User: The target is the plasmid pRiA4b Orf3-like domain-containing protein from Pseudomonas.

Target sequence: MATQPLLYTLHIQLEPLHFNPPIWRRLRVTGDCTLRKLHHFIQAAFGWHSSHLHEFSDGVSRFMPLDAEFMDMYDDALDDRKTKLRRVLKEAGRLRYLYDFGDSWQHVIAVEAVEP

Starting minibinder: NNVEGKLKFVKDPEDGGLIGVIAELNGIPQEVIFFEKITEKKLKKVEEIFEKYEKKLKKAKTEKEVRKLLKEAAEEVTKVIFN

The two are predicted to dock like this:
Amino acid sequence: MATQPLLYTLHIQLEPLHFNPPIWRRLRVTGDCTLRKLHHFIQAAFGWHSSHLHEFSDGVSRFMPLDAEFMDMYDDALDDRKTKLRRVLKEAGRLRYLYDFGDSWQHVIAVEAVEP
Amino acid sequence: NNVEGKLKFVKDPEDGGLIGVIAELNGIPQEVIFFEKITEKKLKKVEEIFEKYEKKLKKAKTEKEVRKLLKEAAEEVTKVIFN
């Protein structure tokens, strides 16, 4: 039987936390979105243009844009186009998001709510 | 003081399709709702929500009032999108 996808409310905190005021966004997304789509949602929420490499991490695995030109460079990473949010982030979990490996814009993604 | 609340649609930078709604305070996103697709019926309801809250936002005078209105608008939009 098909079930209705869950609604995630995410708190996305830009590090370091010493910004005053702190820089964060609240996103409401379906758990069925891919991490690639989530990257684009985060970019839009922070007013950025998706012009650099990005990575998600759950502390165990890395999820990256593994286009053919990068596959050999990151052979221990998983493809972010093939990973759904609900697979890596549960009701109490956290996910890290790094944008621009040169400038190292680190974000912590925490779940505020998961609703049917 | 200048306190401006605003509701707007988000377009996918890759294909230009509507993928979300942003509620902003002084140009800074406060509530963001993303969706893969929106039906025309739901879009019309979201536009009605925008009109309702834009009138209220013009009357609001403090950041606290604006944040409350933006949160309420985001909750209504969420119910329309994900109902």
């Amino acid at each position: 039987m098909a079930t209705q996808p869950l609604l995630y409310t995410l708190h996305i905190q830009l590090e370091p936390l010493h910004f005053n005021p702190p820089i964060w966004r609240r996103l409401r997304v379906t758990g069925d979105c891919t991490l690639r789509k989530l990257h684009h949602f985060i970019q839009a929420a922070f007013g950025w243009h998706s012009s650099h490499l990005h990575e998600f991490s759950d502390g165990v695995s890395r999820f990256m844009p593994l286009d053919a030109e990068f596959m050999d460079m990151y052979d221990d990473a998983l493809d972010d186009r093939k990973t759904k949010l609900r697979r890596v982030l549960k009701e109490a979990g956290r996910l890290r998001y790094l944008y621009d490996f040169g400038d190292s814009w680190q974000h912590v993604i925490a779940v505020e709510a998961v609703e049917p | 003081n200048n306190v401006e609340g605003k509701l707007k649609f988000v377009k996918d930078p890759e294909d230009g399709g509507l993928i979300g709604v942003i509620a902003e305070l002084n140009g800074i996103p406060q509530e963001v709702i993303f969706f893969e697709k929106i039906t025309e019926k739901k879009l019309k309801k979201v536009e009605e929500i925008f009109e309702k809250y834009e009138k209220k936002l013009k009357k609001a005078k403090t950041e606290k009032e604006v944040r409350k209105l933006l949160k309420e608008a985001a909750e209504e939009v969420t119910k329309v999108i994900f109902n």

Model: All structures and binding changes here are a computational model's predictions, not measurements.

User: In the first trial, how is predicted binding affected by Q30R? The binder's Gln30, on its third strand, only grazes target Arg26.

Model: Positively, in the prediction, so this variant becomes the parent. Arg30 lies against target Trp24, hydrogen-bonds to its backbone, and pairs backbone to backbone with target Arg26. Better strand pairing probably outweighs having a positive charge near target Arg25.

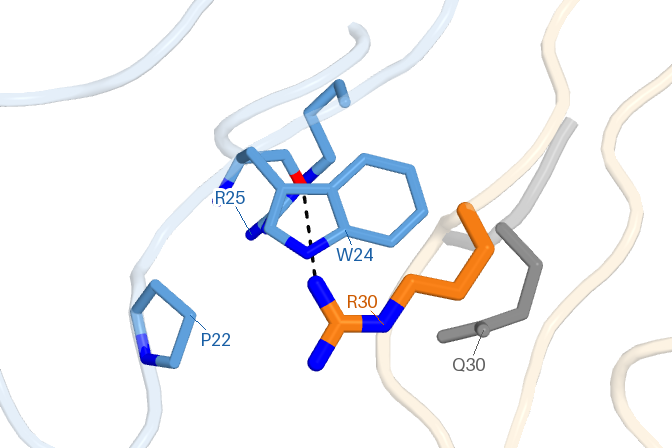
Q30R near target Pro22, Trp24 and Arg25, with the old side chain gray, the new one orange and target residues blue. Dashes in these pictures mark polar contacts in a single prediction; the text goes by what most predictions agree on, which may be fewer bonds.

User: Is modelled binding enhanced by P29V? The binder's neighboring Pro29 rests on target Arg25 and makes a backbone hydrogen bond with it.

Model: No, predicted binding is diminished. Val29 keeps both interactions, so the contacts don't explain the loss. Proline's rigidity may help shape this end of the strand.

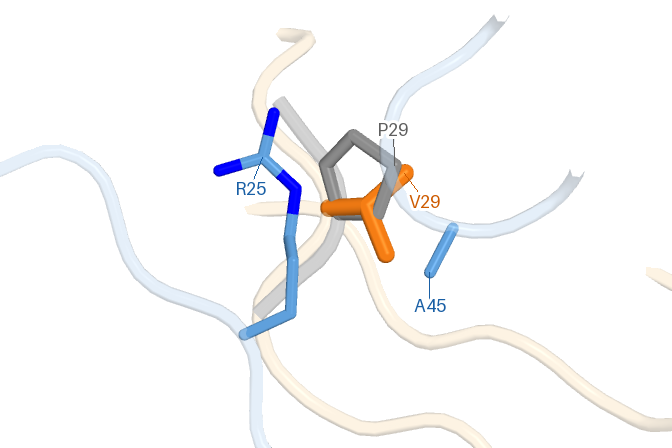
P29V beside target Arg25 and Ala45.

User: Should I prioritize P29E/F34V? Besides Pro29, it replaces the binder's Phe34, which pairs with target Arg28's backbone and nestles among target Leu27, Val29, Phe41 and Ala44.

Model: No, deprioritize it; predicted binding falls sharply. Glu29 trades target Arg25 for Trp24, and the binder's Arg30 loses its hydrogen bond to Trp24. Val34 keeps the pairing but loses target Leu27 and Ala44. Either edit could be responsible, though replacing the proline with valine is already unfavorable alone.

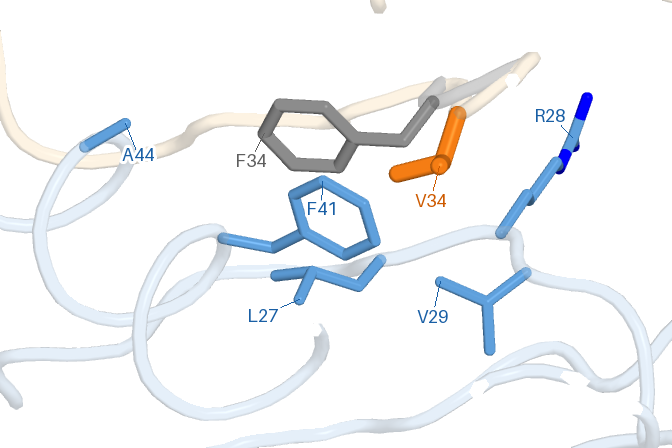
F34V among target Leu27, Arg28, Val29, Phe41 and Ala44.

User: Is E31Q/V32W predicted to bind less well than the parent? The binder's Glu31 forms salt bridges with target Arg26 and Arg28, while Val32 pairs with their backbones and touches target Leu27.

Model: Yes, much weaker binding is predicted. Neutral Gln31 has only a hydrogen bond to target Arg28. Trp32 adds target Arg25 and Ala45, but the binder's Pro29 comes away from Arg25. Lost charge attraction and a crowding ring may both contribute.

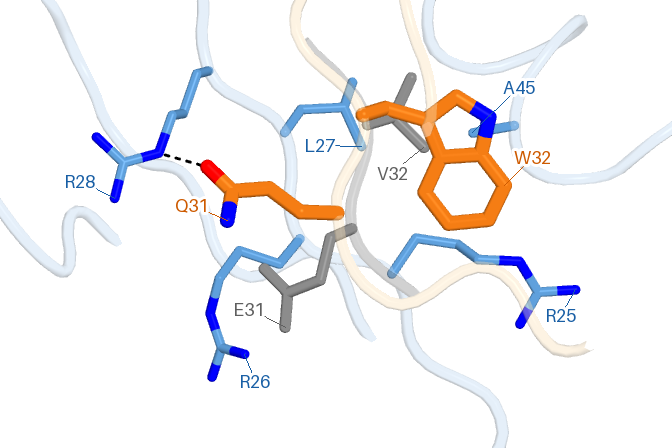
V32W and E31Q with target Arg25, Arg26, Leu27, Arg28 and Ala45.

User: Can I order F34K/T78F without worrying about losing predicted binding? The binder's Phe34 sits in that hydrophobic patch, and Thr78, on its second helix, contacts target Leu7 and Arg28.

Model: No, predicted binding drops. Phe78 meets the same partners as the threonine. Lys34 keeps the backbone pairing but brings a positive charge onto a nonpolar surface, close to target Lys37. That repulsion is a plausible cause, though neither edit is isolated.

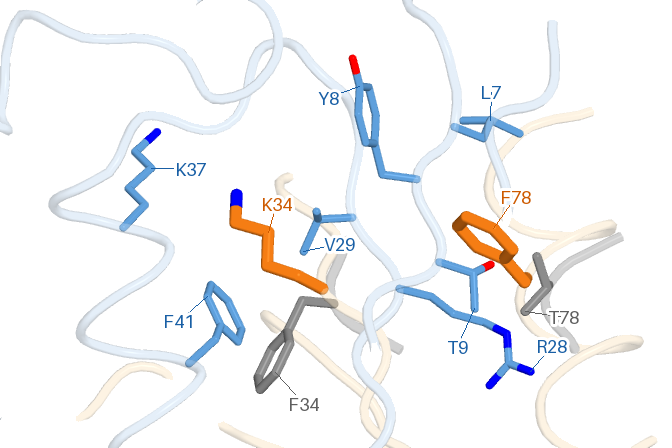
F34K and T78F with target Leu7, Arg28, Val29, Lys37 and Phe41.

User: How is computed binding affected by R30E/A74V? The binder's Arg30 engages target Trp24 and Arg26, and Ala74, on the second helix, just brushes target Arg28.

Model: Negatively, by the prediction. Val74 does settle against target Arg28, but Glu30 loses the hydrogen bonds to target Trp24 and Arg26. An acid might seem suited to target Arg25, yet no salt bridge appears, so the lost bonds may go uncompensated.

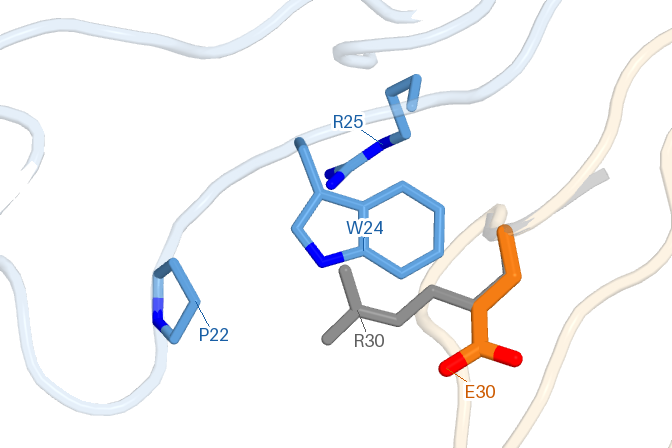
R30E near target Pro22, Trp24 and Arg25.

User: Is modelled binding enhanced by E31N/I33M? The binder's Glu31 bridges target Arg26 and Arg28, and Ile33 leans on Arg28.

Model: No, predicted binding is greatly diminished. The model cannot place this variant reliably, so there are no new contacts to interpret. Both trials that remove Glu31's charge fare badly, suggesting that it matters, but each includes another edit.

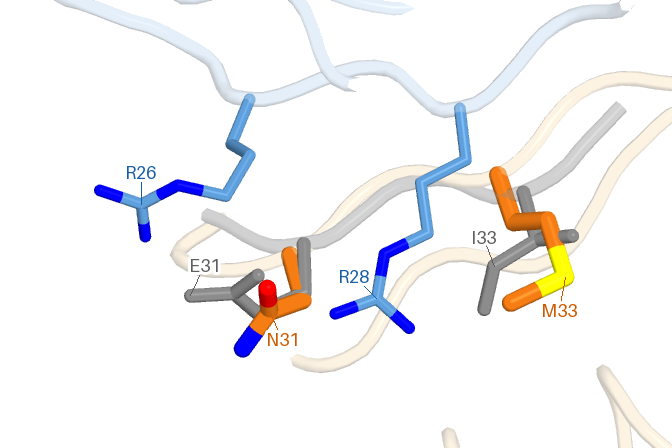
E31N and I33M with target Arg26 and Arg28.

User: Should I prioritize V32I/K37G? The binder's Val32 pairs with the target strand and touches its Leu27. The binder's own Lys37, in a loop, makes no lasting contact.

Model: No particular reason; predicted binding is about the same, and the parent stays. Ile32 preserves the pairing and adds target Arg25, while Gly37 stays clear of the target. A slightly larger branched side chain seems tolerated at position 32.

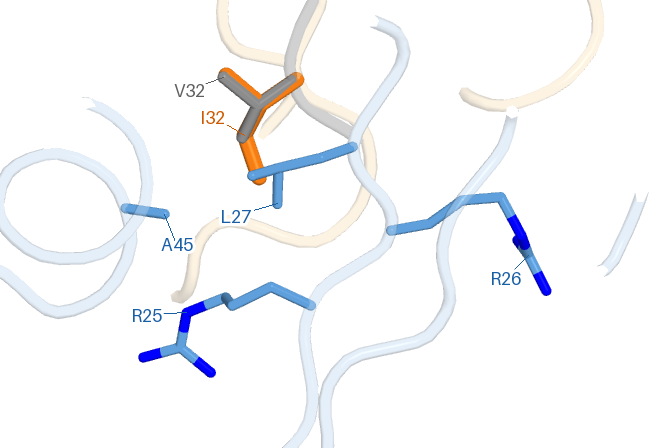
V32I with target Arg25, Arg26, Leu27 and Ala45.

User: Is I22L/F34G expected to bind less well than the parent? The binder's Ile22, on the second strand, has no stable target contact, and Phe34 covers the patch around target Phe41 and Ala44.

Model: No; better binding is predicted, and both edits carry forward. Gly34 retains only the backbone bond to target Arg28, and Leu22 skims target Ala44. Elsewhere, the binder's Val10 meets target Ala44, Pro13 meets target His40, and Asp12 forms a salt bridge with target Lys37, although Arg30 leaves target Trp24.

Removing the ring may let the binder's first strand and loop settle against the target helix, which valine or lysine at 34 might still obstruct. Leu22's share cannot be separated out.

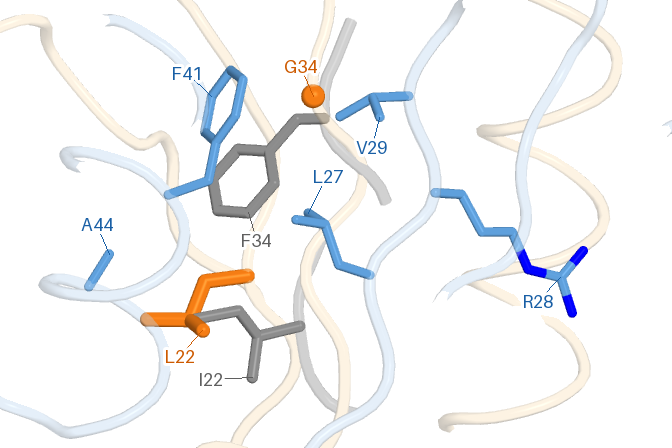
F34G and I22L with target Leu27, Arg28, Val29, Phe41 and Ala44.

User: Can I order P13L/F82Y without worrying about losing predicted binding? The binder's loop residue Pro13 rests on target His40, and Phe82, on the second helix, lies against target Leu7 and Thr30.

Model: No, predicted binding drops steeply, and no dependable arrangement of the complex emerges. Leucine could loosen the loop, or tyrosine's hydroxyl could fit poorly, but there are no contacts to decide between these ideas.

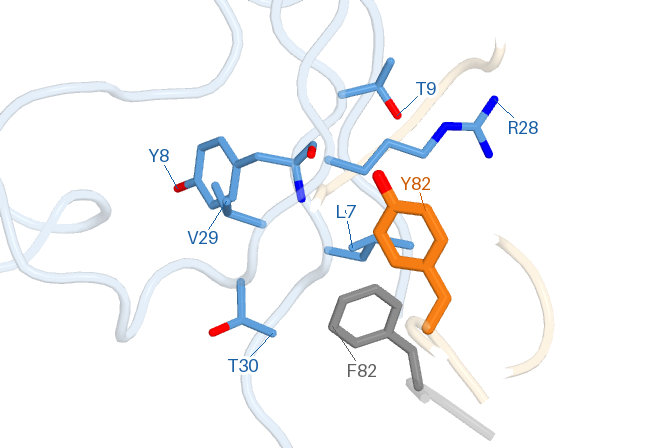
F82Y laid onto the parent's pose, with target Leu7, Arg28, Val29 and Thr30.

User: How is predicted binding affected by I33Q/F35V? In the parent, the binder's Ile33 only grazes target Arg28, and its loop residue Phe35 only grazes target Phe41.

Model: Positively, in the model, making this the new parent. Gln33 lies along target Arg28, while Val35 remains marginal. The binder also gains contacts from Val10 to target Phe41 and from Phe82 to target Arg28, plus a salt bridge from Glu36 to target Lys37. Flexible, polar glutamine may suit the arginine, and the smaller valine may let neighbors approach; the credit belongs to the pair.

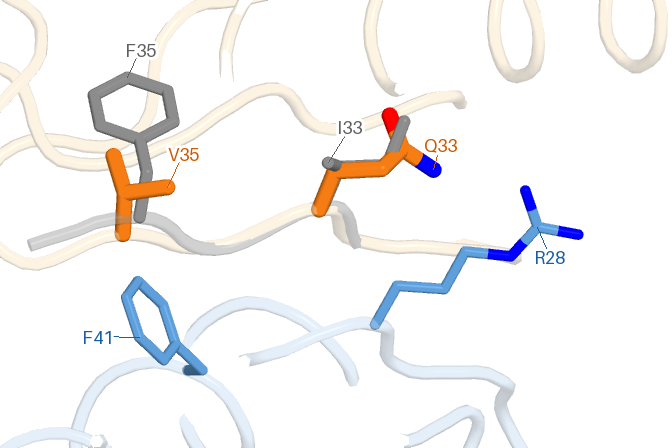
I33Q and F35V with target Arg28 and Phe41.

User: Is modelled binding enhanced by L22M/I28K? The binder's Leu22 is in slight contact with target Ala44, as is Ile28, on the third strand, with target Arg25.

Model: No, predicted binding is diminished. Met22 reaches target Ala44 and the binder's Glu36 gains contacts, but Lys28 finds no steady partner. The binder's Val10 leaves target Phe41, and Arg30 loses its pairing with target Arg26. Those losses probably outweigh the gains.

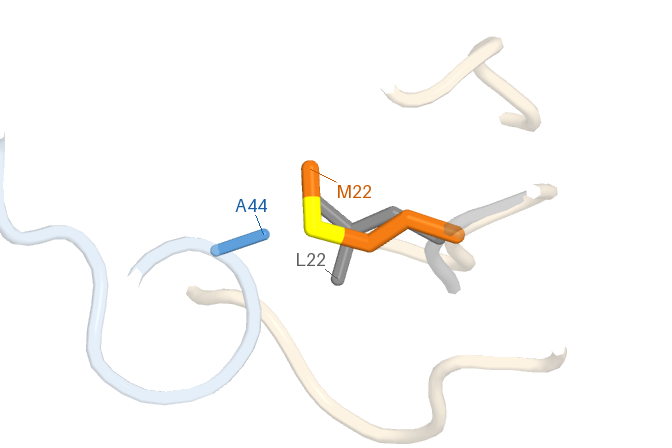
L22M beside target Ala44.

User: Should I prioritize R30I/Q33W? The binder's Arg30 pairs with target Arg26's backbone, near Arg25, and Gln33 lies along target Arg28.

Model: No, deprioritize it; predicted binding falls a long way. Trp33 still contacts target Arg28, but Ile30 loses the pairing and the binder's Val10 loses target Phe41. The edits may shift the binder on both the target's strand and its helix.

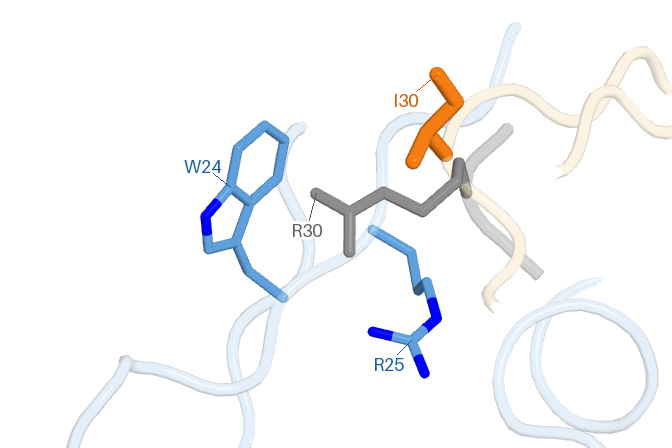
R30I near target Trp24 and Arg25.

User: Is E14Q/R30E predicted to bind less well than the parent? Besides Arg30, it changes the binder's loop residue Glu14, which forms a salt bridge with target Arg36 and a hydrogen bond with target His40.

Model: Yes, far weaker binding is predicted. Gln14 loses both interactions despite its similar shape, suggesting that charge holds this loop to the helix. Glu30 again fails to pair with target Arg26, so both edits may contribute.

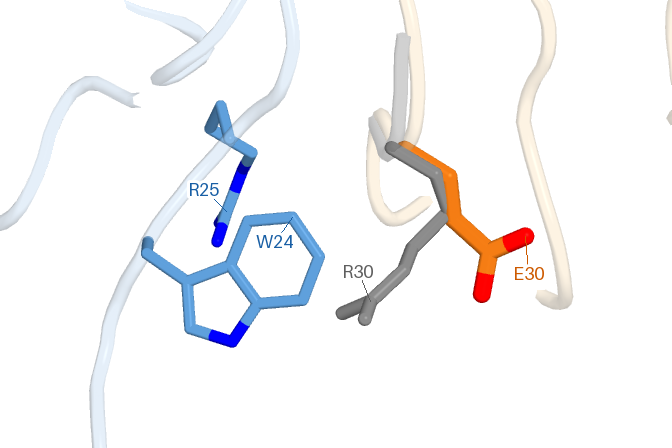
R30E near target Trp24 and Arg25.

User: Can I order F82W without worrying about losing predicted binding? The binder's Phe82 sits among target Leu7, Arg28, Val29 and Thr30.

Model: No, predicted binding drops heavily from this edit alone. Trp82 keeps target Leu7 and Thr30 but exchanges Arg28 and Val29 for Pro5 and Leu6. The binder's Val10, Gln33 and Glu36 also lose their hold on target Phe41, Arg28 and Lys37, respectively. The larger ring probably fits poorly and displaces the wider interface.

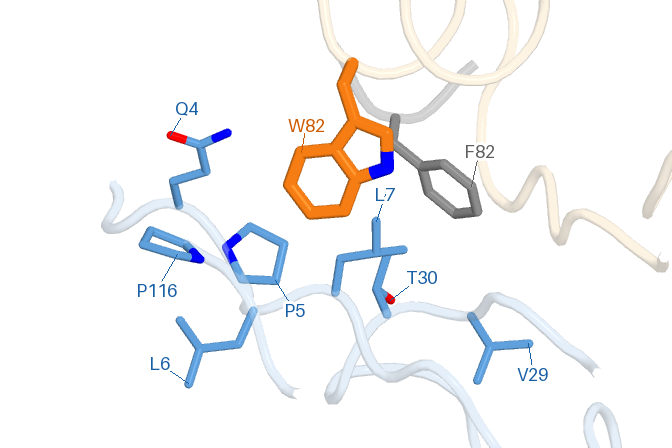
F82W with target Pro5, Leu6, Leu7, Val29 and Thr30.

User: How is computed binding affected by P13E/R30Y? The binder's Pro13 rests on target His40, and Arg30 pairs with target Arg26.

Model: Very negatively, in the prediction. Glu13 moves to target His49, and the binder's Val10 loses target Phe41. Tyr30 keeps the backbone pairing, so a disturbed loop is a plausible cause, though the tyrosine may also contribute.

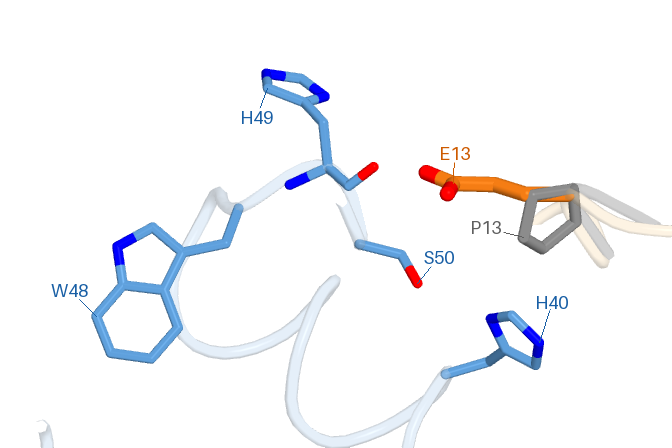
P13E with target His40, Trp48, His49 and Ser50.

User: Which design is best overall, and what does this target want from a binder?

Model: The best carries I22L/Q30R/I33Q/F34G/F35V and is predicted to bind far better than the start, with a confidently modelled interface.

Final sequence: NNVEGKLKFVKDPEDGGLIGVLAELNGIPREVQGVEKITEKKLKKVEEIFEKYEKKLKKAKTEKEVRKLLKEAAEEVTKVIFN

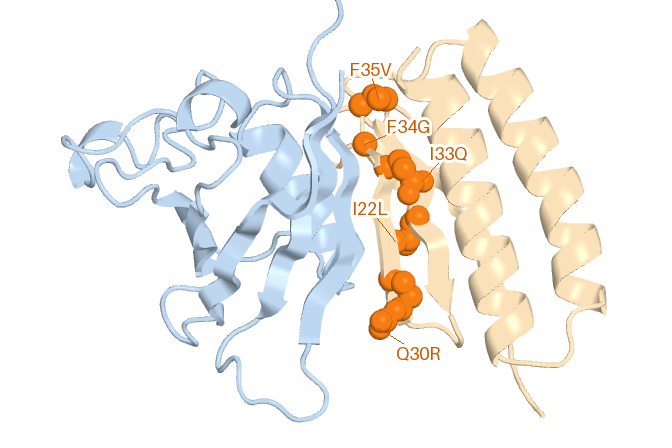
The whole final complex, with the target pale blue, the binder pale orange and side chains that differ from the start as orange spheres.

The predictions favor a binder strand that pairs with the target's backbone at Arg26 and Arg28, through binder positions 30, 32 and 34. Along it, they favor proline at 29, arginine at 30, glutamate at 31, and valine or isoleucine at 32. Glutamine at 33 does well together with valine at 35, as does glycine at 34 with leucine at 22.

Against the target helix, they favor the binder's nonpolar Val10 and Ile19 on target Phe41 and Pro13 on target His40. Acids meet the helix's positive charges: binder Asp12 and Glu36 at target Lys37, and Glu14 at target Arg36. Binder position 82 favors phenylalanine, beside target Leu7.

The clearest things to avoid are tryptophan at binder position 82 and valine at 29, each unfavorable alone. Paired edits also argue against neutralizing Glu14 or Glu31, replacing Pro13 or Arg30, and putting tryptophan at 32 or 33 or lysine at 34. Overall, the predictions favor intact strand pairing and close fit over added bulk.